A phenylalanine on a helix of the target offers a broad hydrophobic face, next to a stretch of beta strand. The target is CheD, a probable chemoreceptor glutamine deamidase from Desulfocurvibacter africanus, and the design is a 67-residue minibinder.

Target sequence: MRQMPVETPEMNLVYLMIAAGGVFLEPTTVQTVLGSCVSVTFHCPVRRIGGIFHALLPRAADYPRDNPASTPYKYVDTAILTVLDGLEKQGVRRQGLEAKVFGGSCGNQDQSSGVGLRNVEAAFETLEHCRVRVKAADVGGRRGRKLLFLTHAGDVYVKRLGAEIEGGDESCRP

Starting binder: MSEEEKELRELVKDVKEYKRKNPGASLFKIVMKFAKRQQKLGEKLDENNLFILGKGESDDDVDFLQQ

Predicted complex (target, then binder):
């Protein structure tokens, strides 16, 4: 049974799992870890609310055996639409949103065929189609990322994760 | 102003120049063009785990990804 802070401090803490996402009406620190996956944060400065997802694959149409209605955050394109729909139901217009894009790292994969880069491309193309302003991005590379998203303030803190491979045990040492 | 903030301002400046010289470039292309520099700047902040994109002096909080 998971411990819940009943008499909580002012801030909720949420760990965002792969293929998950949502809209946060109350101040929340959302933590997630990205490799080739992509997260997009959405922030409405006027309402001081936000949204975020952690998507695994670029576009639902490329995976016709899947049912995107049952896994709306698995694909970057449907995840964006799903969070935007949730924010619009809260009365937030797309013009009032600021988006930020994170993740999409790749190892020694072919650059043109890497899932990470395809996830990043899908994020930018879908956000542009939706006319959502992208304020910042931190994408690509060979290292994973840990994010902390402050849904009320819109700030995102990024820490690059250590060694990509175990072969050099001192890879994270100065 | 910190050294990392100066480097961020330089990055933003270079992105704006690139956009001016390449008006047809997509947001994806622009971001990927500068991704390595941004990652290196982020590594300098690794112990603090912090950097904030789009911040800068005055109105350069205007996202460099806006057209």
């Amino acid at each position: 049974m998971r411990q819940m802070p009943v008499e909580t401090p002012e801030m909720n803490l949420v760990y965002l799992m792969i293929a998950a996402g949502g809209v946060f009406l109350e101040p929340t620190t959302v933590q997630t870890v990205l490799g080739s996956c992509v997260s997009v944060t959405f922030h409405c400065p006027v309402r001081r609310i936000g949204g975020i997802f952690h998507a695994l694959l670029p576009r639902a149409a490329d995976y016709p055996r899947d049912n995107p209605a049952s896994t709306p955050y698995k694909y970057v394109d449907t995840a964006i639409l799903t969070v935007l729909d949730g924010l619009e139901k809260q009365g937030v217009r797309r013009q009032g949103l600021e988006a930020k894009v994170f993740g999409g790292s790749c190892g020694n994969q072919d650059q043109s065929s890497g899932v990470g880069l395809r996830n990043v491309e899908a994020a930018f193309e879908t956000l542009e189609h939706c006319r959502v302003r992208v304020k910042a991005a931190d994408v690509g590379g060979r290292r994973g990322r840990k994010l902390l998203f402050l849904t009320h303030a819109g700030d995102v803190y990024v820490k690059r994760l250590g060694a990509e491979i175990e072969g050099g045990d001192e890879s994270c040492r100065p | 102003m910190s050294e990392e903030e100066k480097e961020l301002r330089e990055l933003v400046k270079d992105v704006k120049e690139y956009k001016r010289k390449n008006p047809g470039a997509s947001l994806f292309k622009i971001v990927m063009k500068f991704a390595k520099r941004q990652q290196k700047l982020g590594e300098k902040l690794d112990e603090n785990n912090l950097f904030i994109l789009g911040k800068g002096e005055s109105d350069d909080d205007v996202d460099f990804l806006q057209q």

All structures and binding effects here are predicted by computation, not measured. Each variant carries substitutions in the binder and is compared with the parent, the best design so far.

Does Phe28Arg/Asp61Gln make this a better binder? No, a worse one, by prediction. Phe28, in the binder's second helix, rests on the target's Val120, Glu121 and Phe124, while Asp61 in the third helix has no steady partner. The variant cannot be placed confidently, perhaps because arginine brings charge to a largely hydrophobic patch.

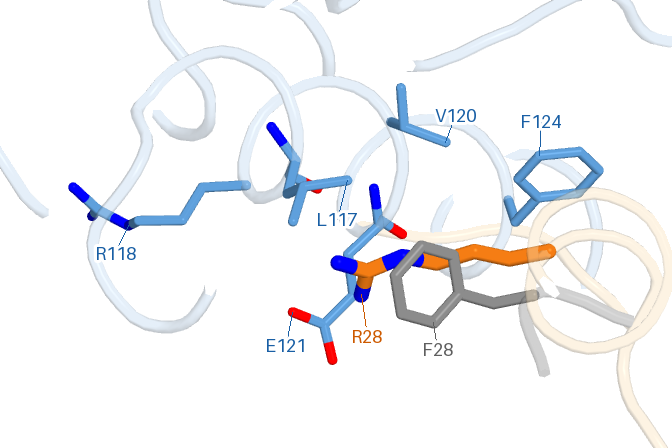
Phe28Arg on the parent's pose near Val120, Glu121 and Phe124, with the old side chain gray, the new one orange and target residues blue. In every panel, a dashed line is a polar contact in that particular model; the text counts only contacts that most of the models share.

What consequence does Leu27Gly/Phe28Met have for binding? Predicted binding weakens, and no reliable pose emerges. Both original residues lie against the target's Phe124. Glycine removes a side chain and can loosen a helix, while methionine trades a rigid ring for a flexible chain; either could matter.

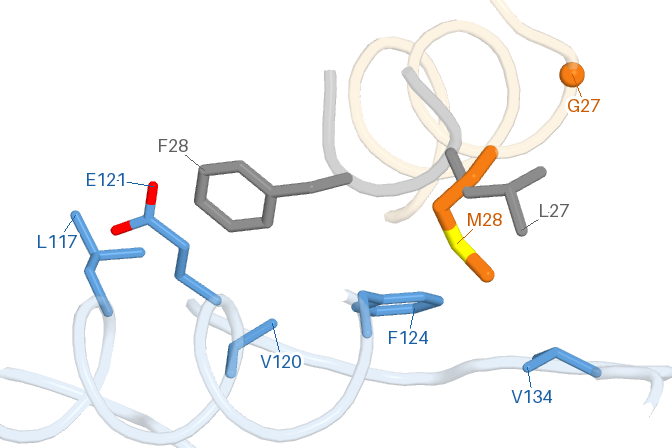
Leu27Gly/Phe28Met on the parent's pose beside Phe124 and Val134.

Does Phe28Tyr/Gln38Tyr render the binder less effective? Yes, in the model, which leaves its position uncertain. Tyrosine adds a hydroxyl at the hydrophobic contact of position 28 and replaces Gln38, a second-helix residue that hydrogen-bonds to the backbone of the target's Ala137.

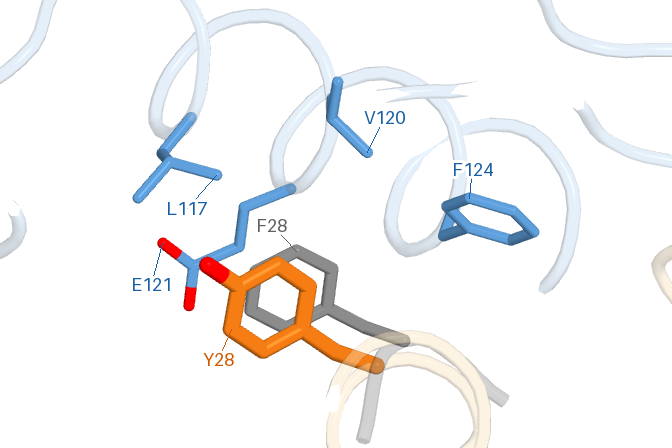
Phe28Tyr on the parent's pose near Val120, Glu121 and Phe124.

Does Gln38Leu/Gln39Phe improve complementarity at the interface? No, computed binding worsens, with no dependable pose. The glutamines hydrogen-bond to the target backbone at Ala137 and Gly140, and Gln39 also meets its Arg160. Neither replacement can make those bonds, and their bulk may fit poorly.

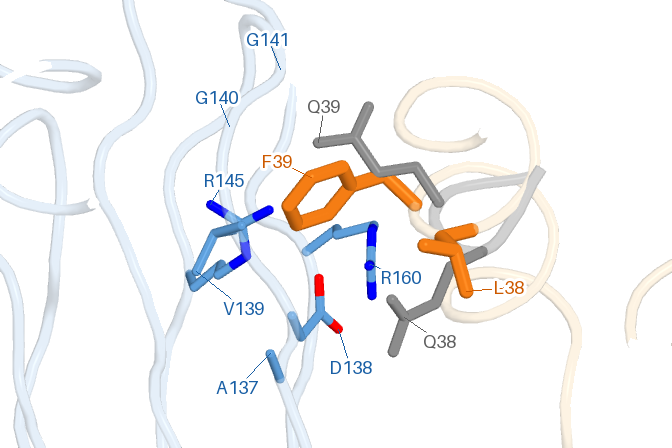
Gln38Leu/Gln39Phe on the parent's pose near Ala137, Gly140 and Arg160.

Lys36Pro/Glu57Phe: keep or toss? Keep; predicted binding improves, and this becomes the parent. Neither position 36 in the second helix nor 57 in the following loop holds a steady target contact, before or after. The pose shifts, but direct contacts do not explain the gain.

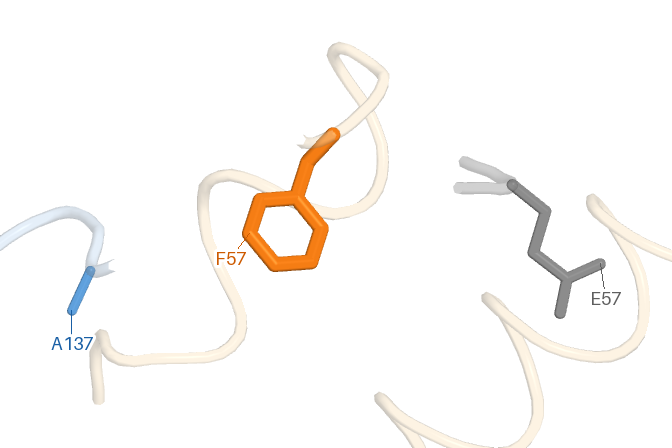
Glu57Phe near Ala137, with the old binder overlaid on the new pose.

Does Leu27Phe/Phe51Tyr give a better binder? No, a far worse one is predicted, without a trustworthy pose. Leu27 now sits against the target's Phe124 and Val134, where a ring may be too bulky. The loop residue Phe51 only grazes the target's Met1, Arg2 and Met4.

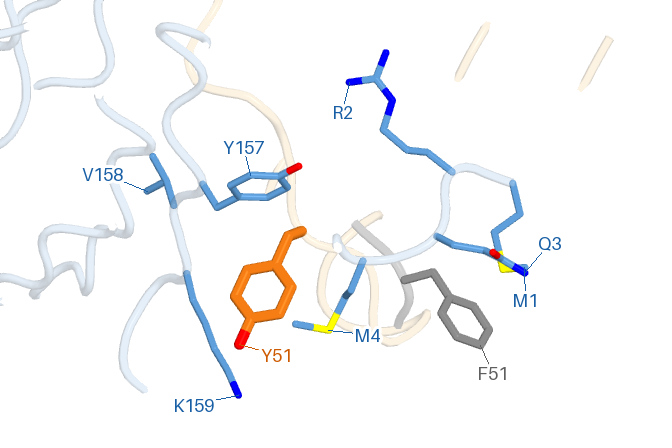
Phe51Tyr on the parent's pose near Met1, Arg2 and Met4.

What does Phe28Leu/Gln66Asp do to binding? Little, by prediction, so the parent stays. Leucine retains the target's Glu121 and Phe124 but gives up Leu117 and Val120. In the third helix, Asp66 loses glutamine's contact with the target's Lys135. A smaller hydrophobic residue seems tolerable at 28.

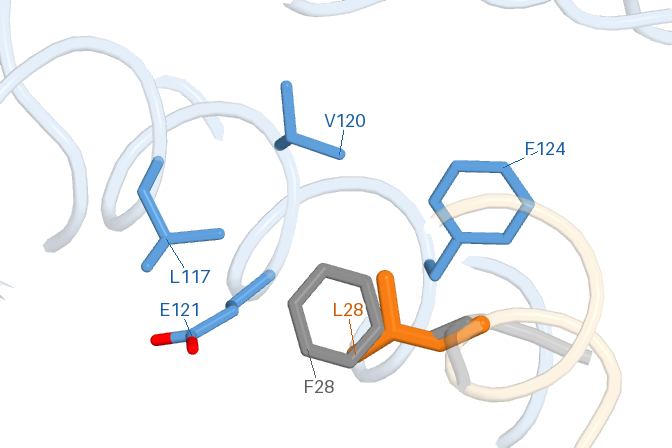
Phe28Leu facing Leu117, Val120, Glu121 and Phe124.

Does Ile52Glu/Phe57Tyr make the binder less effective? No, it is modelled as about equally effective and is not retained. Loop position 52 exchanges a glancing touch on the target's Tyr157 for contact with its Arg2, and 57 still has no steady partner.

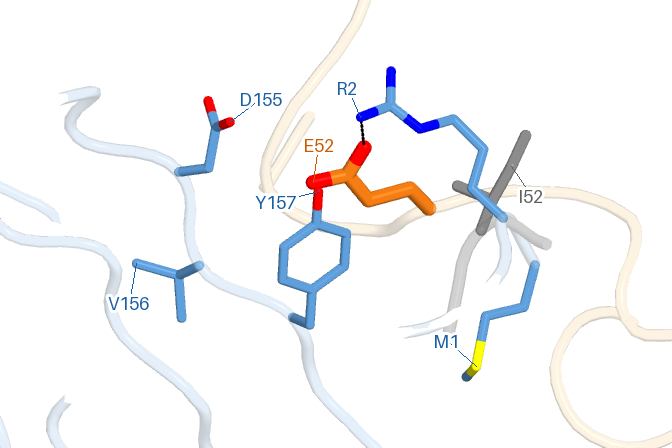
Ile52Glu near Arg2 and Tyr157, with the old binder overlaid on the new pose.

Does Val31Asp/Gly54Tyr improve the fit? No, predicted binding worsens sharply and the pose becomes uncertain. Val31, in the second helix, nestles against the target's Phe124 and Ala137, where burying a carboxylate would be costly. Tyrosine may also crowd the loop, where Gly54 skims the target's Val156 and Tyr157.

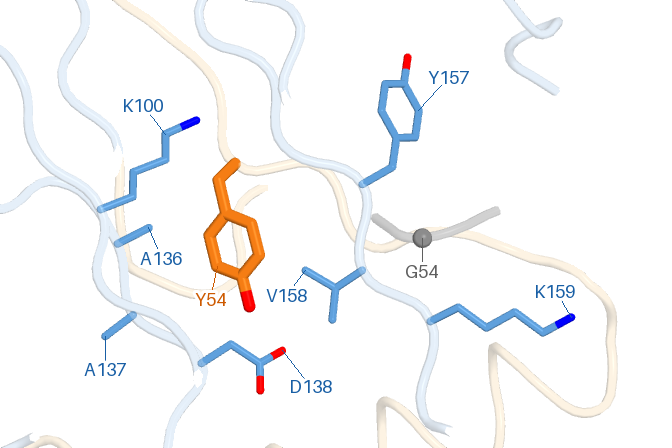
Gly54Tyr on the parent's pose near Ala137, Tyr157 and Val158.

Asp46Pro/Gln66Met: keep or toss? Toss; computed binding worsens. Proline removes the loop's salt bridge and backbone hydrogen bond to the target's Arg160, and Met66 lets go of its Lys135. In the shifted pose, the binder's Glu47 pairs with the target's Lys159, apparently too little to compensate.

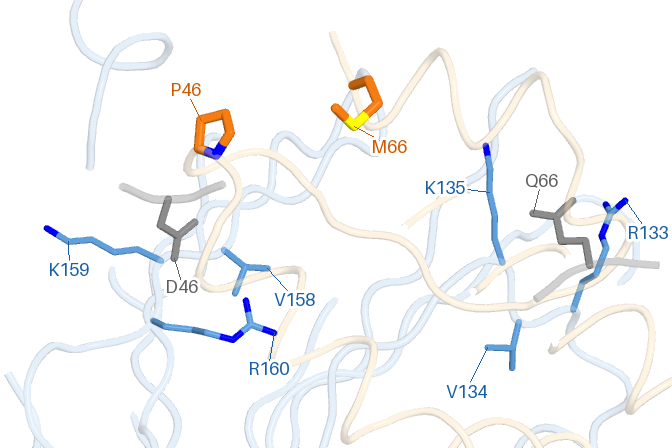
Asp46Pro/Gln66Met with Lys135, Lys159 and Arg160.

Does Gln39Asn/Gln66Asn make a better binder? Yes, a far better one by prediction, and the new parent. Asn39 keeps hydrogen bonds to the target's Arg145, Arg160 and Val139 backbone, dropping Asp138. Asn66 leaves the target's Lys135 for Arg133 and a hydrogen bond to the Val134 backbone.

As the pose shifts, the binder's Val62 and Asp63 also engage Arg133, the latter through a salt bridge, and its Glu43 meets the target's Arg160 as Asp46 releases it. Better seating of the third helix may contribute, though neither substitution can be credited alone.

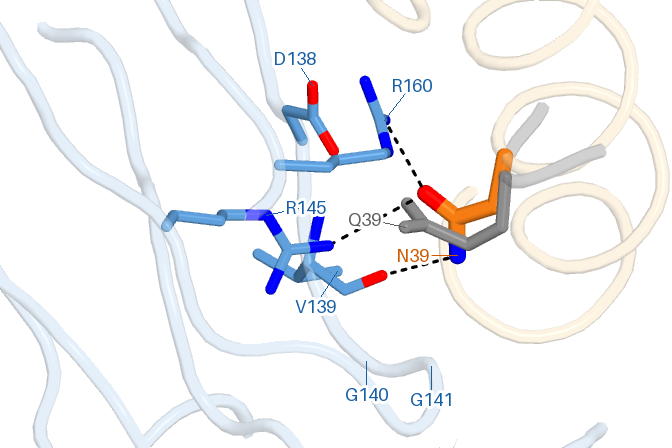
Gln39Asn among Asp138, Val139, Arg145 and Arg160.

What consequence does Leu27Ala/Asn48Arg have? Modelled binding becomes much weaker. Alanine still touches the target's Phe124 but no longer reaches Val134, suggesting lost hydrophobic cover. Loop position 48 merely brushes the target's N-terminus either way, and the binder's Asp59 ends up near the target's like-charged Glu98.

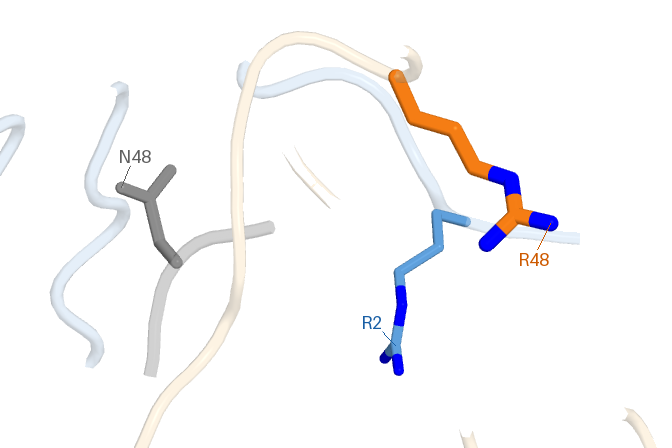
Asn48Arg near Arg2, with the old binder overlaid on the new pose.

Does Pro36Lys/Asn66Gln render the binder less effective? No, predicted binding is about the same, and the parent stands. Lysine loosens the contact proline now makes with the target's Pro174. Gln66 leaves the target's Arg133 but preserves the Val134 backbone bond, while the binder's Asp59 gains a salt bridge to the target's Lys135. Neither restored residue appears to cost much here.

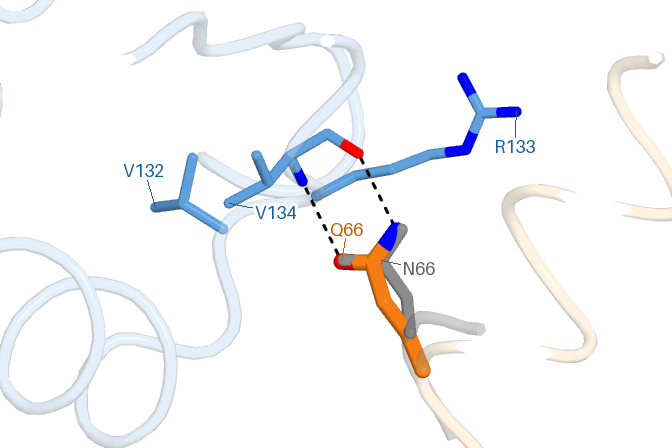
Asn66Gln beside Arg133 and Val134.

Does Leu27Glu/Lys33Ile improve complementarity? No, computed binding is far worse. Glutamate places a charge against the target's Phe124 and loses Val134, while second-helix position 33 has no steady contact either way. The pose moves, and the binder's Val62 and Asp63 lose the target's Arg133.

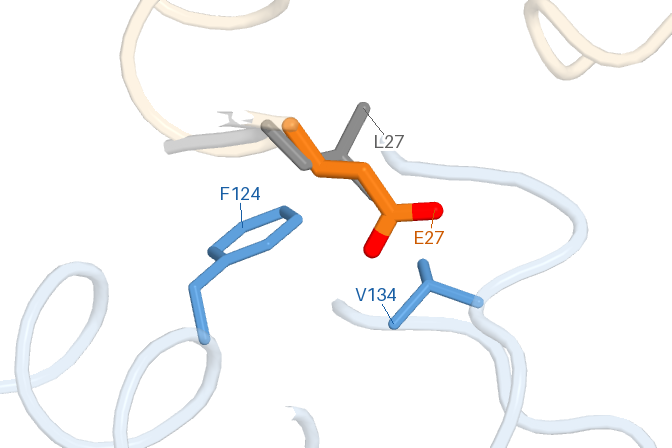
Leu27Glu beside Phe124 and Val134.

Met32Ile/Asn39Ala: keep or toss? Keep; predicted binding improves, giving a new parent. In the second helix, Ile32 retains methionine's contact with the target's Leu117 and adds Pro174. The pose shifts, Ala39 gives up all of asparagine's hydrogen bonds, and the binder's Glu43 leaves the target's Arg160. Those polar contacts appear dispensable here.

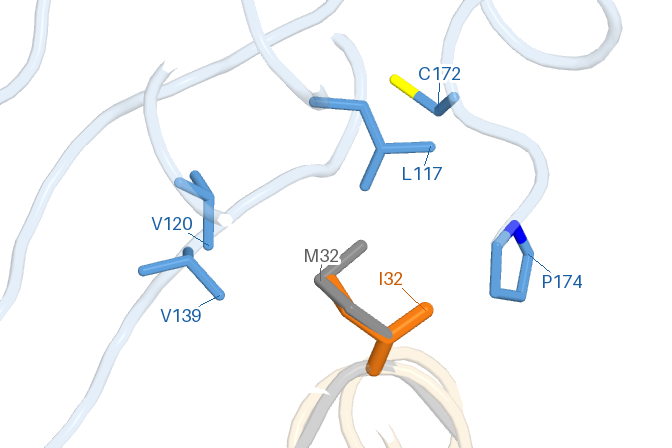
Met32Ile near Leu117 and Pro174.

Does Phe28Asp/Asn48Arg make a better binder? No, a much worse one is expected, with no reliable placement. Phe28 covers the target's Leu117, Val120, Glu121 and Phe124; aspartate would shed hydrophobic surface and could repel Glu121. Asn48 only brushes the target's Val158.

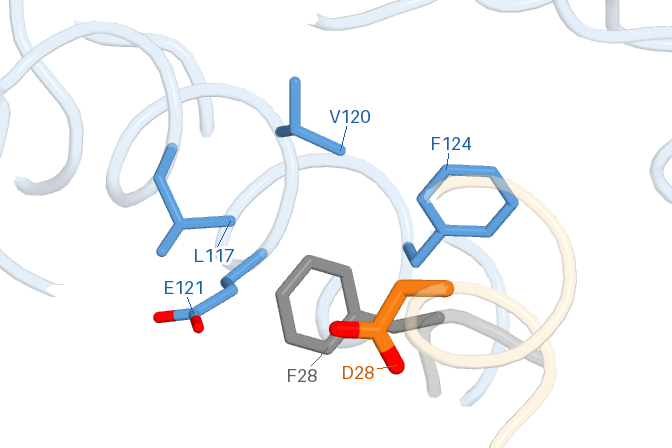
Phe28Asp on the parent's pose near Leu117, Val120, Glu121 and Phe124.

What does Phe51Val/Asp63Lys do to binding? It weakens greatly in the model. Phe51 by now lies across the target's Phe102, Ala136, Asp138 and Val158, whereas the shorter valine makes no steady contact. Lys63 reverses the charge and forfeits the salt bridge to the target's Arg133. Both losses plausibly hurt.

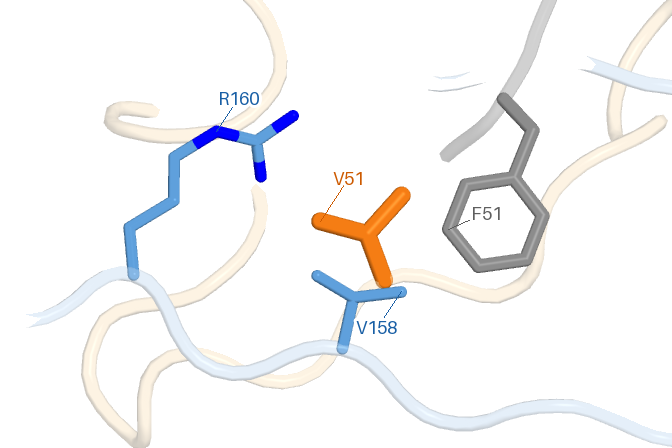
Phe51Val near Val158 and Arg160, with the old binder overlaid on the new pose.

Does Ile32Phe/Glu43Arg leave the binder less effective? Yes, far less, by prediction. Phenylalanine keeps the target's Leu117 but loses Pro174. At second-helix position 43, arginine drops glutamate's faint contact with the target's Arg143 and may be repelled by it. These small contact changes hardly explain so large a fall.

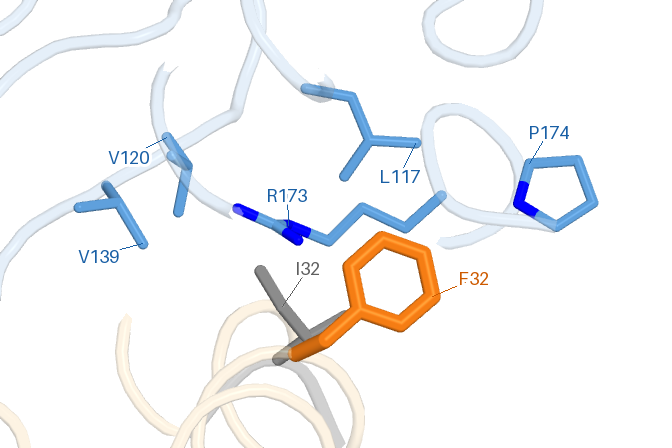
Ile32Phe near Leu117 and Pro174.

The best design overall differs from the start by Met32Ile/Lys36Pro/Gln39Ala/Glu57Phe/Gln66Asn. It has a confidently modelled interface and is predicted to bind far better.

Final binder: MSEEEKELRELVKDVKEYKRKNPGASLFKIVIKFAPRQAKLGEKLDENNLFILGKGFSDDDVDFLNQ

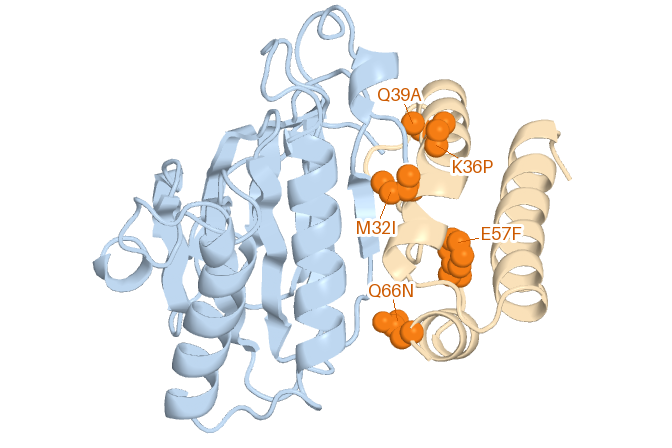
The final complex, with the target pale blue, the binder pale orange and side chains that differ from the start as orange spheres.

What does this target want from a binder? With substitutions tested only in pairs, the lessons are inferences. The predictions favor hydrophobic cover around the target's Phe124 and Leu117: leucine at binder position 27, phenylalanine or leucine at 28, valine at 31 and isoleucine at 32. Along the target's strands, they favor a large hydrophobic residue at 51, with the binder's Ile52 bonding backbone to backbone with the target's Ala137 and its Leu53 against the target's Val134 and Lys135.

In the third helix, they favor Val62 and an acidic residue at 63 facing the target's Arg133, plus an amide at 66 to bond with its Val134 backbone. Position 39 can be small and nonpolar. They disfavor charge at 27, 28 or 31, shrinking 27 or 51, rings at 27 or 32, and positive residues facing the target's arginines.